# Minibinder variants against integration host factor subunit alpha

Target, bacterial integration host factor subunit alpha: MAKTVTRADLVEALARRANMQRTDANRLLTRMLEMMQDALVDGDTVKLSRFGNFNVRAKRQRIGRNPKTGEEVPITPRRVVTFRPSQMMRDFVEKGGRGRAKS

Starting minibinder, 76 residues: SLKDEKDVKEVAKLAKKLMKKIAEGDGDEDMKKIKKLSKEILGLIDKIAAKKSKKAKIIVITAGFHLVLFVVAVDQ

The predicted pose of the binder on its target:
Amino acid sequence: MAKTVTRADLVEALARRANMQRTDANRLLTRMLEMMQDALVDGDTVKLSRFGNFNVRAKRQRIGRNPKTGEEVPITPRRVVTFRPSQMMRDFVEKGGRGRAKS
Amino acid sequence: SLKDEKDVKEVAKLAKKLMKKIAEGDGDEDMKKIKKLSKEILGLIDKIAAKKSKKAKIIVITAGFHLVLFVVAVDQ
Repeated sequence: MAKTVTRADLVEALARRANMQRTDANRLLTRMLEMMQDALVDGDTVKLSRFGNFNVRAKRQRIGRNPKTGEEVPITPRRVVTFRPSQMMRDFVEKGGRGRAKS
Repeated sequence: SLKDEKDVKEVAKLAKKLMKKIAEGDGDEDMKKIKKLSKEILGLIDKIAAKKSKKAKIIVITAGFHLVLFVVAVDQ
């Protein structure tokens, strides 16, 4: 059964292993995420060695159709954030399944 | 600037030192050292987050994220 790892789970692990008060661990994680968000908002790529890359792309404007009237309606173009895992990350996930070399 | 580069290198150095201590850590003295390193790193991250240098922030993000990933891995 798959488990969802949450932001709170990361904070708890950080607090426990780095011997930090929970509020300090939360502040550290929040600072890291905020700096990453700021870079992405500016359109910058965030490259995390051995983990993956976060990129920002602009999607093309498209034409949709109102199903009730048949009227063509433009779909506003959007910016999207994408994540491309590193080869190392992909290998870990493929091998790990739920039991790395032991399954 | 030179000060920004020094702070960024210090974060990377302290993060590596902290990860080493976490991997080795048992006993009260190790936990005291870990606490001190964590406070120093958090203080530097706060300082760099307040600056305008995007380059300094990106480098610090990398060091901080490796620390977080390491901590999660050893917590299993």

The site combined a helical surface with neighbouring strands and loops. Target L14, L28, M32 and M35 offered nonpolar side chains, with R16, R17, R27 and R31 nearby. One target loop carried N19 and M20, while K47 to F51 formed a stretch of strand and loop. The binder met this site mainly through helices 2 and 3, with I22 reaching in from helix 1.

All structures and binding outcomes described here were computed, and none was measured. Each design was made from the best one so far, the incumbent, and compared with it.

## The target's helical face

The first design carried V71S in binder helix 3, where valine had rested against target A13, L14 and R17. Predicted affinity was essentially unchanged, and the starting design remained the incumbent. Serine still touched target L14 and R17, while binder L67 and V72 picked up target L14 and A13, respectively. These neighbours may have made up for the smaller side chain.

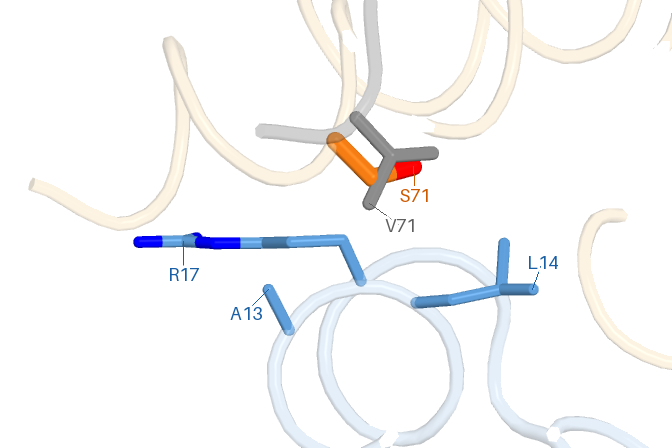
V71S beside target A13, L14 and R17, with the old side chain in gray, the new one in orange and target residues in blue. Each close-up shows one of several predicted models, with close polar atoms joined by dashes; the discussion ignores those that don't recur across predictions.

G64L put a side chain on a helix 3 glycine that had only grazed target M32. This design was a better predicted binder and became the incumbent. Leucine settled against M32, although a few helix 2 contacts dropped away. It probably filled a nonpolar gap, and it may also have steadied the helix, since leucine favors that conformation more than glycine does.

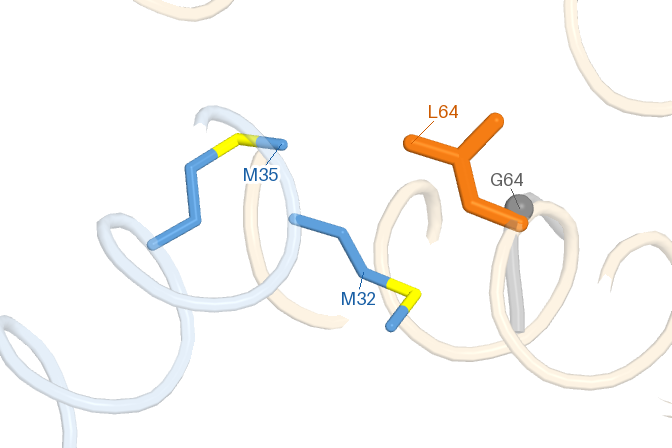
G64L with target M32 and M35.

In helix 1, I22Q replaced an isoleucine that lay against target R17 and A18. The design came out far behind in the prediction and was dropped. It could not be placed reliably on the target, leaving its contacts unknown. Isoleucine may have supplied compact nonpolar packing, at the interface or between the binder's helices, that a polar amide could not reproduce.

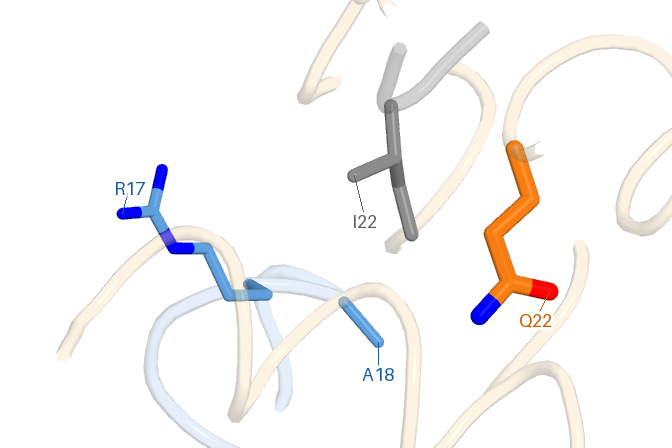
I22Q laid onto the earlier design's pose, with target R17 and A18.

L42Y introduced an aromatic ring in helix 2, where leucine had touched target M20, D24 and L28. Predicted affinity was much lower, so leucine stayed. No dependable bound arrangement emerged. A plausible explanation is that the longer, rigid tyrosine and its hydroxyl did not fit the space that leucine had occupied.

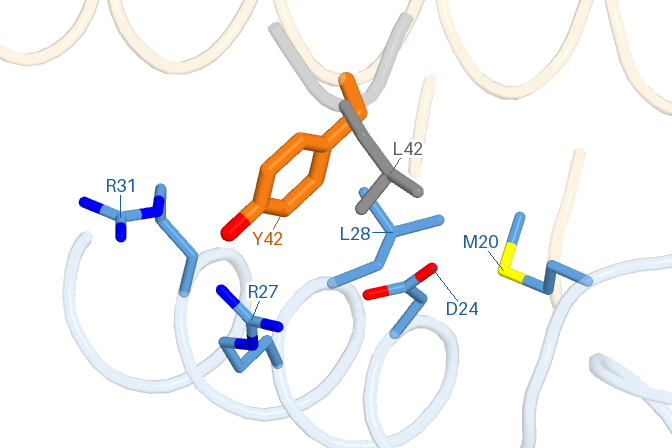
L42Y among target M20, D24, R27, L28 and R31.

L64K exchanged the helix 3 leucine lying against target M32 for lysine. The result was a far poorer predicted binder, and L64 was retained. The variant's position on the target was uncertain. Taken with the glycine comparison, this suggested that the spot favored nonpolar bulk, since burying lysine beside methionine would strip water from a charge without giving it a partner.

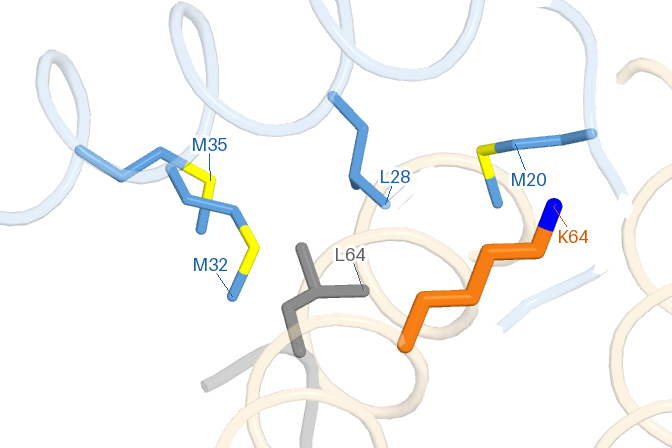
L64K with target M20, L28, M32 and M35.

## The strand edge and the loops

I58Q changed a helix 3 isoleucine that had made only glancing contact with target T45. It came out ahead in the prediction and was carried forward. Glutamine formed a hydrogen bond to the backbone of target K47. Exposed strand backbone offers polar partners, which likely suited a flexible amide better than a hydrocarbon.

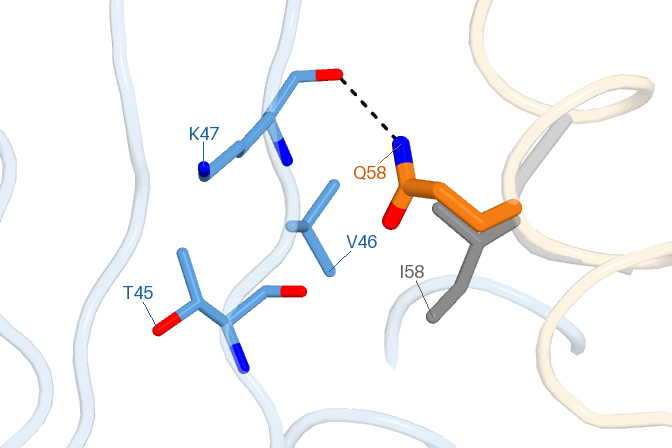
I58Q beside target T45, V46 and K47.

The next design combined S38T and L42M in helix 2 with K57Y and H66Y in helix 3. Binder S38 had hydrogen-bonded to the backbone of target A18, and binder L42 had touched target M20, D24 and L28. Binder K57 had leaned on target M35, while binder H66 had hydrogen-bonded to the backbone and side chain of target S49. Predicted affinity fell sharply, and none of the mutations was kept. With no trustworthy model of the complex and several contact points altered together, the loss could not be assigned to any one of them.

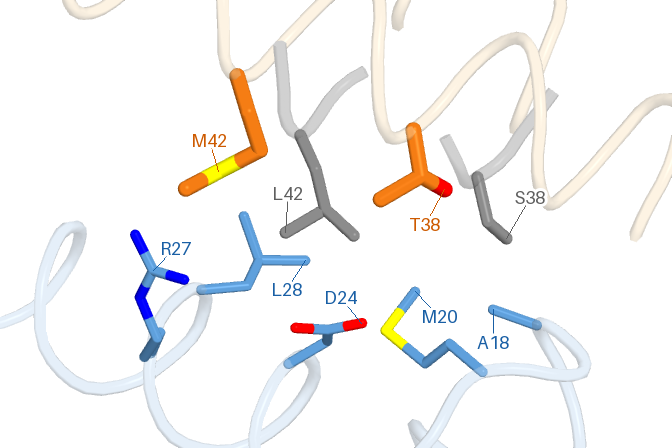
L42M and S38T with target A18, M20, D24, R27 and L28.

T62N altered a helix 3 threonine that had hydrogen-bonded to the backbone of target K47. Predicted affinity was higher, making this the new incumbent. Asparagine bonded instead to both the backbone and side chain of target S49. Binder Q58 added packing against target K47, and binder K54 settled against target D44 while losing its salt bridge to target D42. The benefit may have come from spreading hydrogen bonds along the strand and loop, where positions 58 and 62 had previously shared one partner residue.

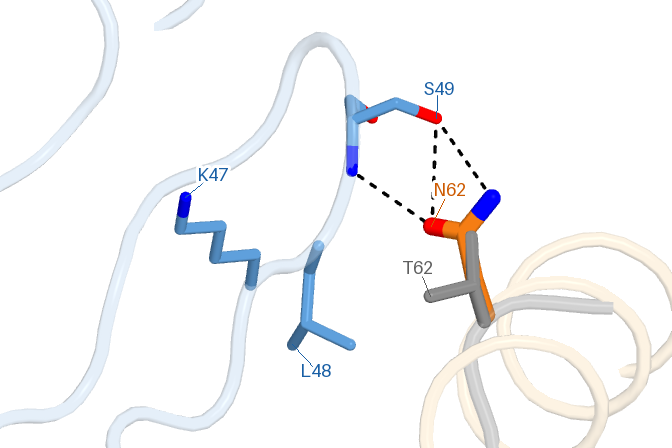
T62N beside target K47, L48 and S49.

## Around target R17 and F51

One design brought together I22W in helix 1 and V60F, L67W and D75E in helix 3. Binder I22 had touched target R17 and A18, binder V60 had met target M35, and binder L67 had brushed target L28. Binder D75 had lain against target A13 and R17, with salt bridges to target R16 and R17. The combination was a poorer predicted binder and was set aside.

Binder W22 held no consistent target contact, whereas the new phenylalanine kept target M35 and binder W67 reached target L14. The glutamate touched target R17 and made a backbone hydrogen bond with it, but formed neither salt bridge. Contacts elsewhere shifted in both directions. The large aromatic rings may have disturbed the fit, although no single mutation was isolated.

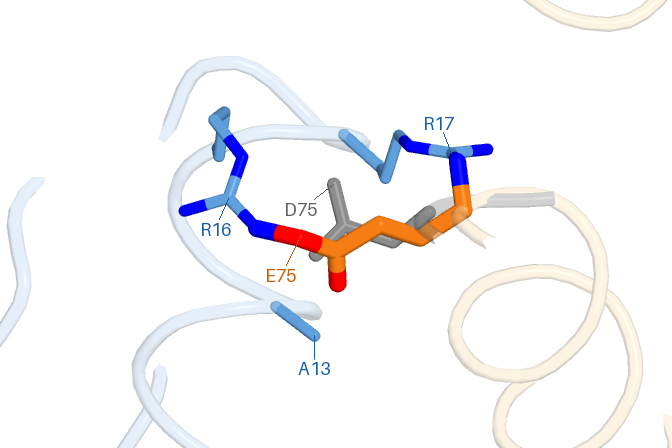
D75E with target A13, R16 and R17.

F65E placed a carboxylate in helix 3, where phenylalanine had nestled against target M32, L48 and F51. This design came out well behind in the prediction, a large loss, and F65 stayed. Glutamate touched target L48, R50 and F51 and hydrogen-bonded to the backbone of target S49, R50 and F51. Those bonds apparently could not repay the cost of removing an aromatic ring and bringing a charge into a nonpolar patch.

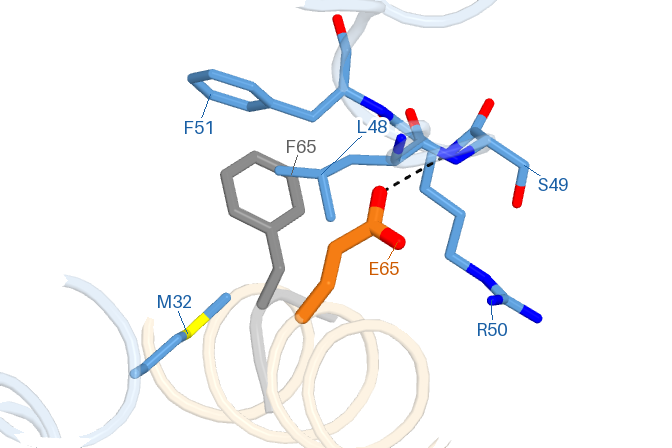
F65E among target M32, L48, S49, R50 and F51.

L67V shortened the helix 3 leucine that had skimmed target L28. The design finished level in the prediction and was not adopted. Valine made only faint contact with target L14, and binder V68 gained contact with target M32. Position 67 seemed too peripheral for this modest change to matter.

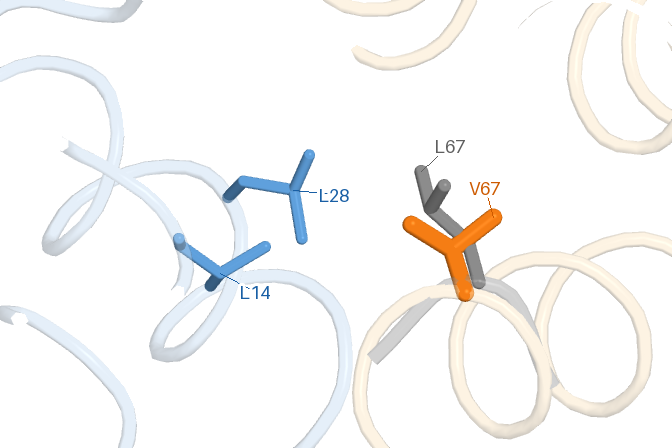
L67V with target L14 and L28.

## The N19 loop and its flanking helices

S38R replaced the helix 2 serine that had hydrogen-bonded to the backbone of target A18. It gave a much poorer predicted binder, leaving the incumbent in place. No reliable binding geometry was found. A serine reaching the target backbone implies a close approach, which probably left too little room for a long, charged arginine.

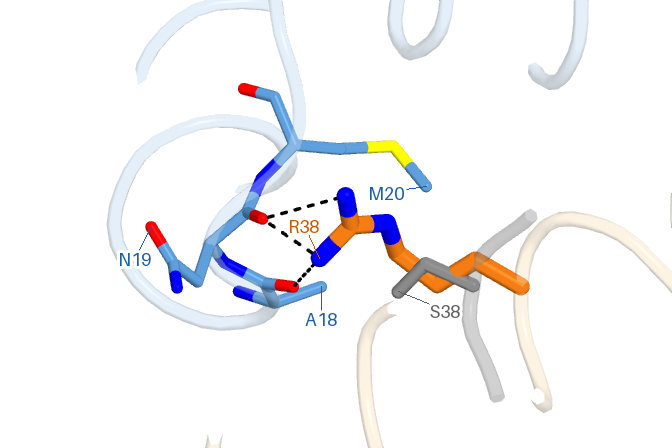
S38R beside target A18, N19 and M20.

One turn away on helix 2, K35S trimmed a lysine that had rested on target N19. Predicted affinity held about steady, and the incumbent kept its lysine. Serine also touched N19, suggesting that this contact needed neither length nor positive charge.

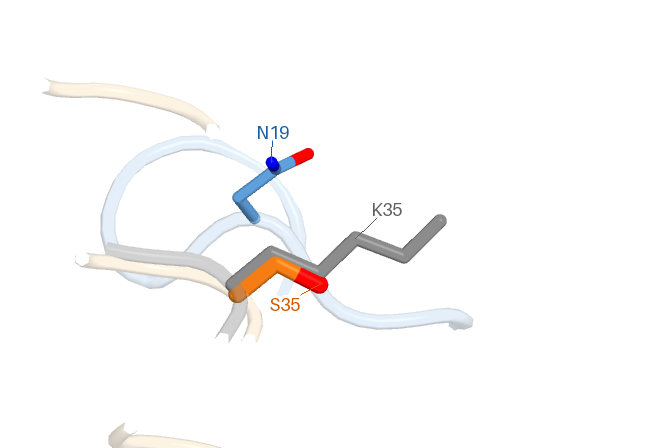
K35S with target N19.

Another design joined V8A in helix 1 to D30N, M31L and I45V in helix 2. Binder V8 and D30 had lacked any persistent target contact. Binder M31 had touched target N19 and made a backbone hydrogen bond to it, while binder I45 had lain against target L28 and R31. The design came out ahead in the prediction, and all four mutations were carried forward.

Binder A8 and N30 likewise made no lasting contact. Binder L31 kept the hydrogen bond without the packing, and binder V45 kept both partners. Elsewhere, binder I34, S38 and L64 gained contact with target N19, M20 and L28, respectively, while binder F65 lost target M32. The helices may have seated more snugly, but the contacts did not reveal which mutation was responsible.

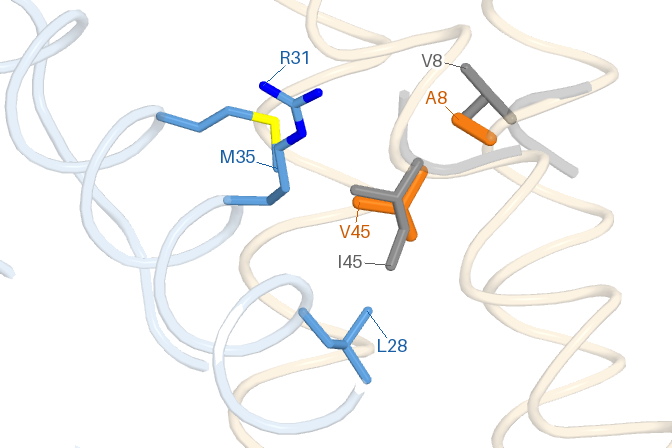
I45V and V8A, with target L28, R31 and M35.

Near the end of helix 3, D75L replaced the aspartate that had touched target A13 and R17 and formed salt bridges to target R16 and R17. There was no appreciable change in predicted affinity, so aspartate remained. Leucine kept only the A13 contact, while binder A49, L67 and V68 gained target R31, L14 and M32, respectively. The salt bridges may have been worth little in competition with water, or the added packing may have offset their loss.

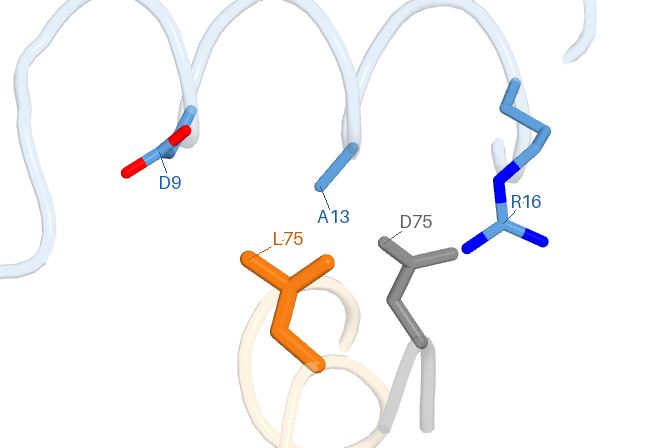
D75L with target D9, A13 and R16, showing the old binder laid onto the new pose.

S38I put a branched hydrocarbon in helix 2, where serine had hydrogen-bonded to the backbone of target A18 and touched target M20. Predicted affinity was lower, and serine was retained. Isoleucine met target M20 and D24 but could not supply the hydrogen bond. Binder L31 also lost its bond to target N19, and binder I22 and I34 lost target R17 and A18, respectively. Despite gains elsewhere, including a salt bridge from binder K39 to target D24, the extra bulk probably unsettled the fit around the loop.

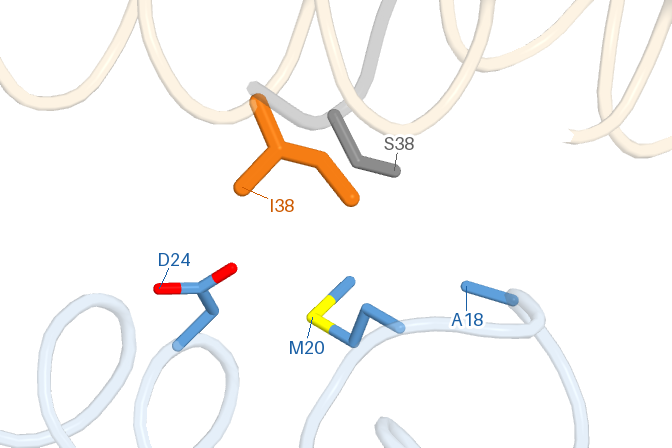
S38I beside target A18, M20 and D24.

## The whole interface

The highest-ranked design carried V8A, D30N, M31L, I45V, I58Q, T62N and G64L. It was a far better predicted binder than the starting design, and its interface was modelled with confidence.

Final sequence: SLKDEKDAKEVAKLAKKLMKKIAEGDGDENLKKIKKLSKEILGLVDKIAAKKSKKAKQIVINALFHLVLFVVAVDQ

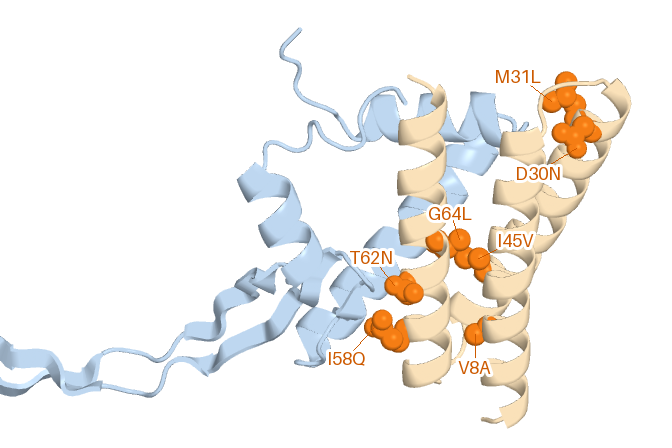
The final complex, with the target in pale blue, the binder in pale orange and side chains that differ from the start as orange spheres.

The predictions favored a nonpolar centre, with leucine at binder position 64 against target L28 and M32 and phenylalanine at binder position 65 against target L48 and F51. Beside it, they favored amides that could hydrogen-bond to the target backbone, with binder Q58 reaching target K47 and binder N62 reaching target S49. On the helical side, they preferred binder I22 against target R17, the small hydroxyl of binder S38 at target A18, and binder L42 against target L28.

Binder positions 35, 67, 71 and 75 each tolerated the single mutation tried there, even when it removed salt bridges. The changes to avoid, according to the predictions, were lysine at 64, glutamate at 65, glutamine at 22, tyrosine at 42 and bulky side chains at 38. Overall, they favored keeping charge out of the nonpolar centre and adding hydrogen bonds where no important packing had to be given up.